# Mutating a nanobody against a putative Enterobacteriaceae enzyme

The target was a putative enzyme from Enterobacteriaceae.

Target sequence: MLGLINQPEHFKQWFGEFITQSRHELDVAPPEPPYQPDEIYDALQQGDTLERLGGLRVLRIDGEVFVNGEKTQLPAPSGLDALATHLTLRADHFGDALEDPSFLAMLAALVNSGYWFFGD

Starting nanobody sequence: EVQLVESGGGLVQPGGSLRLSCAASGRTDDLYAMAWFRQAPGQEREFVAGIRLSGVLKLYADSVRGRFTNSRDNSKNTLYLQMNSLRAEDTAVYYCAAQLKGRGGLSRRPENYDYWGQGTLVTVSS

Folding the sequences together gives this model.
């Protein structure tokens, strides 16, 4: 702990990871087989929504987003904000970020981890 | 090997309804998705509706959204297309298609489907 206090960037990462770690086992249901990124794109563009898994912790600190104890690797700040802001995600929440292949791949990884799922 | 057999086509008046069925048999455990396509005379085969066999993902063509519903029974061997509010432009041969796992996911492109039925004719006439 003392070393983390003396290195502010390490403390922020440790804090984001610590606060978003689940205190209880998450009841994830990863899709099998995994969705392809284009499937997620097409579903969102036709009006489908992604629901956040109950009990999942998501936090934004200084333009970074932490999900269940891990920092995301995101290139677009607006797409990052949507993950922390909304329990139910629509295509318009992501703006131009959905057109970024790196963001779409990261979003697909979150869905394929079972952290978000398509609602009815 | 997978075999697909469509049924339920016929003649219907504009505004009417039809329900198409597609029975899948053979090695259906290898399938990832199933879909309906249609082809009107002089036109290319067009995506209508598709369903991922695992989970809830469904896709629809814009021209049928809100009017057509893709579904399947609990045995996962039969795909249905409920067609409501039918229009003359819905007249076509309707084909059931199935996609093997490993093909890149549920798709609107006919080239991504491995198995096809013989088709069932739907005619919507005034």
């Amino acid at each position: 702990m003392l070393g983390l206090i003396n290195q502010p960037e390490h403390f922020k990462q440790w804090f984001g990871e610590f606060i978003t770690q689940s205190r209880h086992e998450l009841d994830v249901a990863p899709p099998e087989p995994p969705y392809q990124p284009d499937e997620i794109y097409d579903a969102l563009q036709q009006g489908d929504t992604l629901e956040r898994l109950g009990g999942l912790r998501v936090l934004r600190i200084d333009g970074e987003v932490f999900v269940n104890g891990e920092k995301t690797q995101l290139p677009a700040p607006s797409g990052l904000d949507a993950l922390a802001t909304h329990l139910t995600l629509r295509a318009d929440h992501f703006g131009d970020a959905l057109e970024d292949p790196s963001f779409l791949a990261m979003l697909a990884a979150l869905v394929n981890s079972g952290y978000w799922f398509f609602g009815d | 090997e997978v075999q697909l057999v469509e049924s339920g086509g016929g003649l219907v008046q504009p505004g009417g309804s039809l329900r198409l069925s597609c029975a899948a048999s053979g090695r259906t455990d290898d399938l990832y998705a199933m879909a309906w396509f249609r082809q009107a005379p002089g036109q290319e085969r067009e995506f209508v509706a598709g369903i991922r066999l695992s989970g809830v993902l469904k896709l629809y063509a814009d021209s049928v959204r809100g009017r057509f519903t893709n579904s399947r029974d609990n045995s996962k061997n039969t795909l249905y297309l409920q067609m409501n509010s039918l229009r003359a432009e819905d007249t076509a041969v309707y084909y059931c298609a199935a996609q093997l796992k490993g093909r890149g996911g549920l798709s609107r492109r006919p080239e991504n489907y491995d198995y096809w039925g013989q088709g069932t004719l739907v005619t919507v006439s005034s």

Every structure and binding outcome described here was predicted by computer, not measured.

## Y32L

In the starting nanobody, Tyr32 of CDR1 lay against the target's Pro33 and hydrogen-bonded to its Glu39. Replacing it with leucine improved predicted binding, and this mutant became the template, the design on which later mutations were made.

Leu32 kept the proline contact but lost the hydrogen bond, while the nanobody's Arg52 gained one to the backbone of target Pro34. The smaller side chain may have let CDR2 settle more favorably.

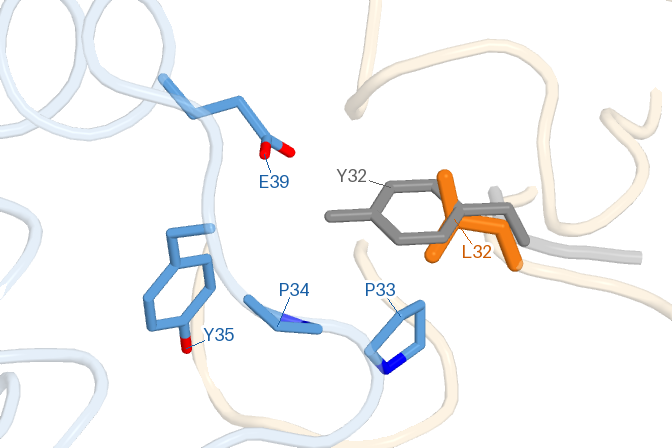
Y32L near target Pro33, Pro34 and Glu39, with the old side chain gray, the new one orange and target residues blue. Here and below, any dashes link polar atoms that lie close in one sampled model; the discussion ignores those that don't recur across predictions.

## R52V

Arg52 in CDR2 hydrogen-bonded to the target backbone at Pro33 and Pro34, rested on Tyr35 and formed a salt bridge with Glu39. The valine mutant was a much poorer predicted binder and could not be placed reliably on the target. Valine is short and nonpolar, so it probably could replace neither the hydrogen bonds nor the charge pairing.

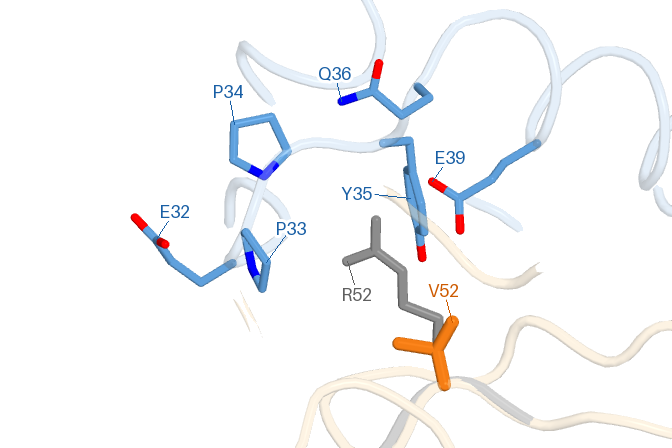
R52V overlaid on the template's pose, with target Pro33, Pro34, Tyr35 and Glu39.

## G105R/R108F

Both mutations lay in CDR3, where Gly105 only grazed target Gln36 and Glu39, and Arg108 made marginal contact with target Asp42 and Gln46. Predicted binding was greatly improved, making Y32L/G105R/R108F the template.

Arg105 lay along target Gln36, Asp38 and Glu39 and formed salt bridges with Asp38 and Asp42, whereas Phe108 merely brushed Asp42. The nanobody's Ser54, Leu59 and Lys101 gained packing contacts, although its Lys58 and Arg65 lost hydrogen bonds to target Gln46. A positive charge reaching this acidic helix was the likeliest benefit, but neither mutation was tested alone.

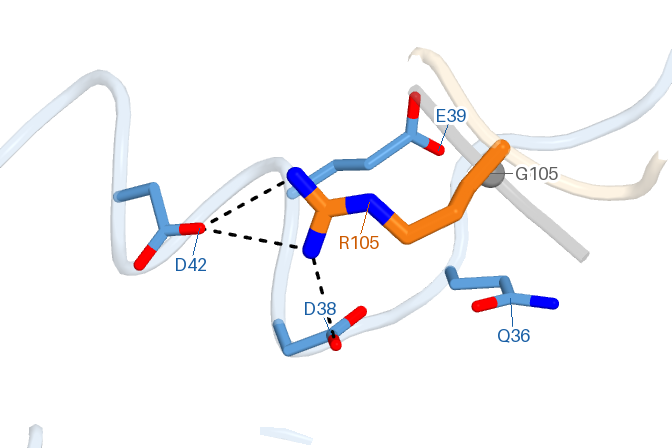
G105R beside target Gln36, Asp38, Glu39 and Asp42.

## S54T/L59Y

In CDR2, Ser54 touched target Pro31 and Glu32, hydrogen-bonding to the latter's backbone, and Leu59 sat against target Asp42 and Ala43. Mutating them to threonine and tyrosine sharply reduced predicted binding. No dependable complex emerged. Both replacements added bulk, and either might have crowded the interface.

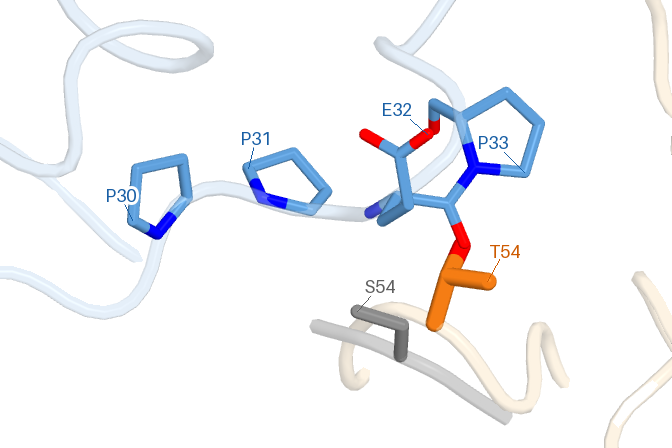
S54T overlaid on the template's pose, with target Pro30 through Pro33.

## R52T

Threonine replaced Arg52, the CDR2 residue that linked the target's Pro33–Tyr35 loop segment with its Glu39. The result was a much poorer predicted binder with no well-defined position on the target. Since polar threonine fared like valine, the site probably depended on arginine's reach, its charge or both.

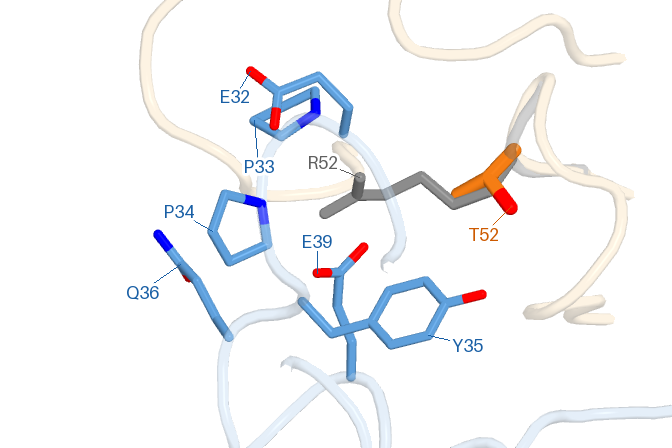
R52T overlaid on the template's pose, with target Pro33, Pro34, Tyr35 and Glu39.

## L57F/K101R

Leu57 in CDR2 nestled among target Tyr35, Glu39, Ala43 and Phe118, and its backbone hydrogen-bonded to Tyr35. Lys101 in CDR3 leaned on target Pro33. With phenylalanine and arginine in their places, predicted binding was greatly reduced, and the binding mode became uncertain. A rigid ring may have fitted leucine's niche badly, though K101R could also have been responsible.

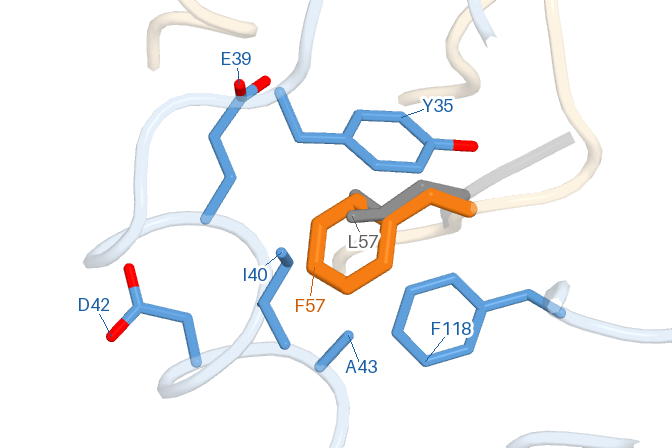
L57F overlaid on the template's pose, with target Tyr35, Glu39, Ala43 and Phe118.

## K58H/R105N

Lys58 in CDR2 only skimmed target Ala43, Gln46, Asp48 and Asp120, while Arg105 in CDR3 paired with target Asp38 and Asp42. Histidine and asparagine at these positions gave a far poorer predicted binder, for which no convincing complex was found. Short, neutral asparagine cannot form salt bridges, a plausible cause, although losing the lysine's charge may have contributed.

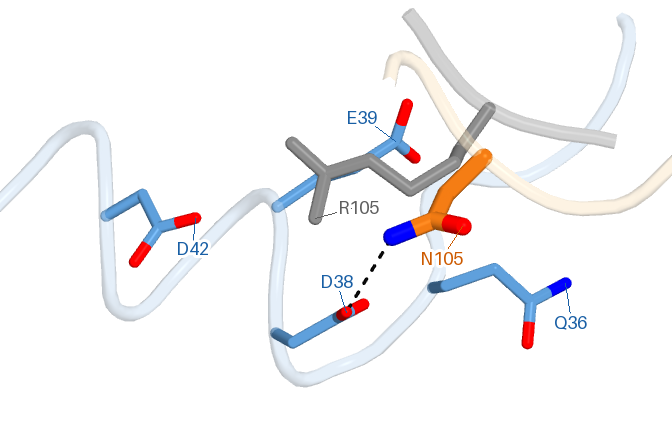
R105N with target Gln36, Asp38, Glu39 and Asp42.

## L57H

This mutation put histidine in place of CDR2's Leu57, which contacted target Tyr35, Glu39, Ala43 and Phe118. Predicted binding fell steeply, and the nanobody had no reliable placement. As a single change, it showed that position 57 mattered in its own right. The largely hydrophobic niche seemed to suit an aliphatic side chain better than a flat, polar ring.

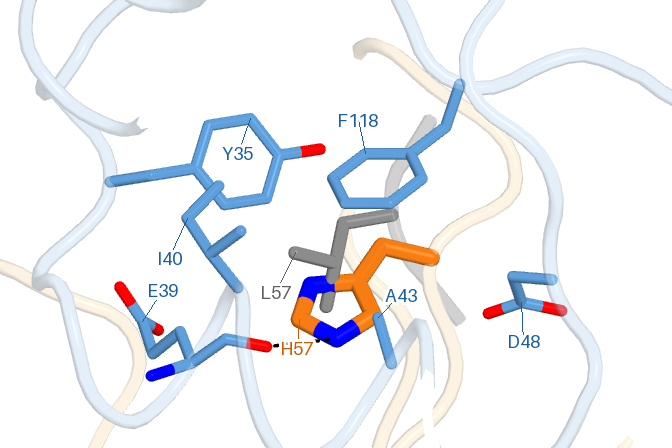
L57H among target Tyr35, Glu39, Ala43 and Phe118.

## L57F/R105K

The nanobody's Leu57, beside target Tyr35 and Phe118, became phenylalanine, and its Arg105, bridging target Asp38 and Asp42, became lysine. This mutant was a much poorer predicted binder and yielded no trustworthy arrangement of the two proteins. Lysine kept the charge but lacked arginine's broad, hydrogen-bonding guanidinium group. That difference, the ring at position 57 or both could have caused the loss.

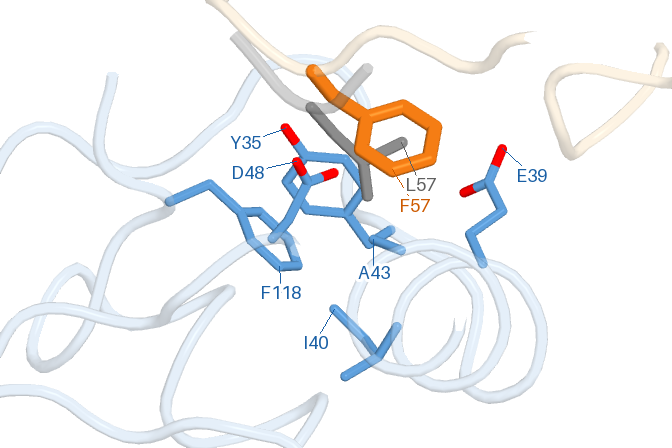
L57F among target Tyr35, Glu39, Ala43 and Phe118.

## A33S/R105G

Ala33 in CDR1, which had no consistent target contact, became serine. Arg105 in CDR3, the partner of target Asp38 and Asp42, reverted to glycine. Predicted binding was strongly reduced.

Gly105 hardly reached the target, and its position's salt bridges vanished, while Ser33 still made no steady contact. Nanobody Ser54 and Lys101 lost their packing against target Glu32 and Pro33, respectively. Phe108 now rested on target Asp42 but did not compensate. This suggested that Arg105 drove the earlier gain, although an effect of A33S could not be excluded.

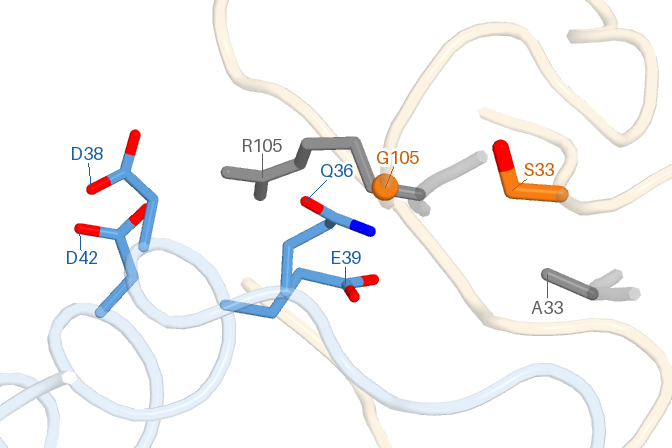
R105G and A33S, with target Gln36, Asp38, Glu39 and Asp42.

## L59F/K101R

Leu59 in CDR2 contacted target Asp42 and Ala43, and Lys101 in CDR3 contacted target Pro33. Exchanging them for phenylalanine and arginine produced a far poorer predicted binder.

Phe59 lay against target Glu39 and Asp42, and Arg101 hydrogen-bonded to the backbone of target Glu32. The nanobody's framework Tyr60 lost its backbone hydrogen bond to target Gln46, and Arg105 lost packing against target Asp38. The ring may have shifted the nanobody on the helix, but the two mutations' effects could not be separated.

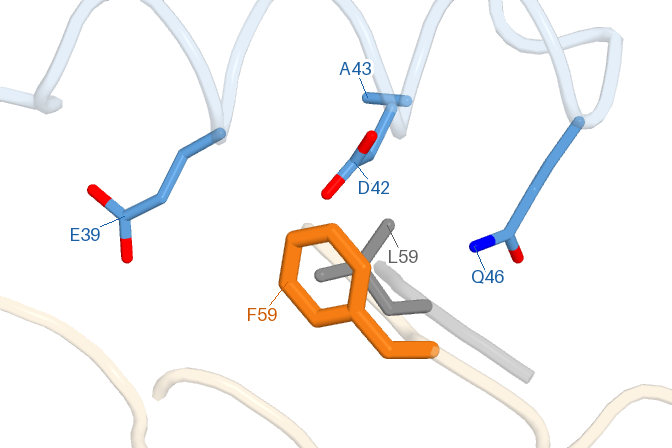
L59F beside target Glu39, Asp42, Ala43 and Gln46.

## S54R/G55R

Two CDR2 neighbors became arginine: Ser54, which hydrogen-bonded to the backbone of target Glu32, and Gly55, whose backbone bonded to target Tyr35. Predicted binding was greatly reduced, leaving the complex unresolved. Despite the target's acidity, this turn probably lacked room for long side chains or needed glycine's flexibility.

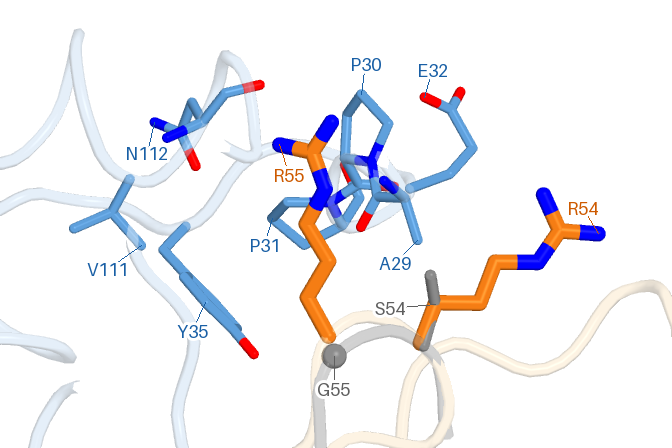
S54R and G55R overlaid on the template's pose, with target Pro31, Glu32 and Tyr35.

## L59V

CDR2's Leu59, which met the target helix at Asp42 and Ala43, was shortened to valine. A much poorer predicted binder resulted, without a credible docking position. Hydrophobicity alone was apparently insufficient, perhaps because valine branches close to the backbone and could not reach as far.

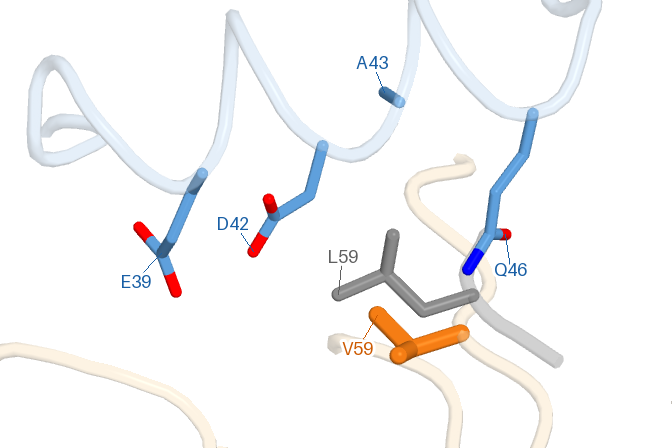
L59V beside target Glu39, Asp42, Ala43 and Gln46.

## L32T/V56K

Leu32 in CDR1 rested on target Pro33, and Val56 in CDR2 lightly brushed target Tyr35 and Phe118 through Asp120. Threonine and lysine here reduced predicted binding severely. No reliable complex was obtained, so contacts could not reveal the cause. Weaker packing on the proline and a poorly accommodated lysine were both possible.

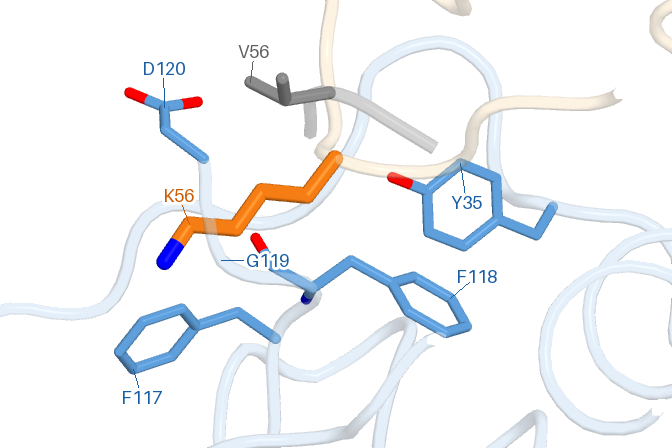
V56K overlaid on the template's pose, with target Tyr35, Phe118, Gly119 and Asp120.

## L59R

Arginine replaced CDR2's Leu59, next to target Asp42 and Ala43. The mutant was a far poorer predicted binder.

Arg59 kept the Ala43 contact and formed a salt bridge with target Asp48, and framework Arg65 gained a hydrogen bond to target Gln46. However, nanobody Leu57 came away from target Glu39 and Ala43, and Tyr60 lost its backbone bond to Gln46. The new polar contacts seemingly could not repay the disturbed fit nearby.

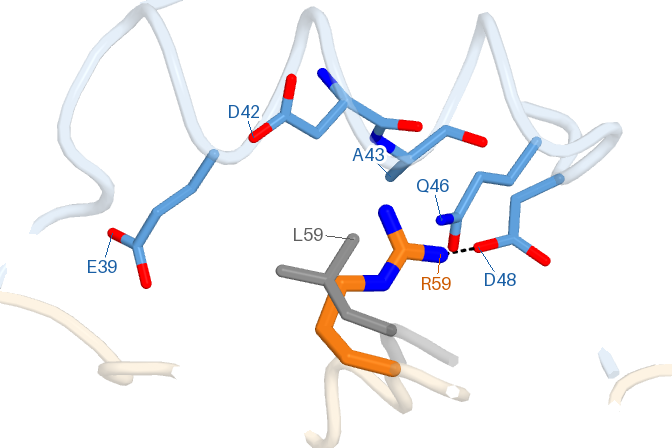
L59R with target Asp42, Ala43, Gln46 and Asp48.

## The final design: Y32L/G105R/R108F

The best design carried Y32L/G105R/R108F. It was a much better predicted binder than the starting nanobody, although its interface was modelled with only moderate confidence.

Final sequence: EVQLVESGGGLVQPGGSLRLSCAASGRTDDLLAMAWFRQAPGQEREFVAGIRLSGVLKLYADSVRGRFTNSRDNSKNTLYLQMNSLRAEDTAVYYCAAQLKGRGRLSFRPENYDYWGQGTLVTVSS

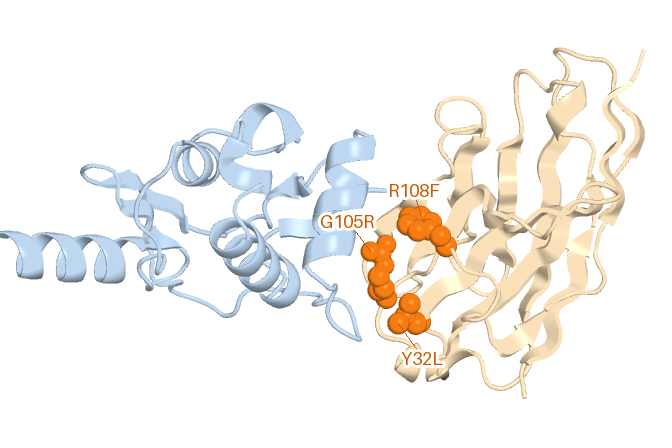
The final complex, with the target pale blue, the nanobody pale orange and the Y32L/G105R/R108F side chains as orange spheres.

## What this target wants from a binder

The predictions favored two well-placed arginines on the nanobody. Arg52 engaged the target's proline-rich loop and Glu39, while Arg105, never varied alone, paired with target Asp38 and Asp42. They also favored leucine at nanobody position 32 against target Pro33, at 57 in the niche by target Tyr35 and Phe118, and at 59 against target Asp42 and Ala43. The nanobody's small Ser54 and Gly55 and the backbone of its Tyr60 added hydrogen bonds.

The predictions argued against shortening Arg52, putting a ring at position 57, or changing the size or charge of Leu59. Paired mutations also cautioned against replacing Arg105 or enlarging positions 54 and 55. Even on this acidic surface, extra positive charge appeared useful only where it preserved the surrounding packing.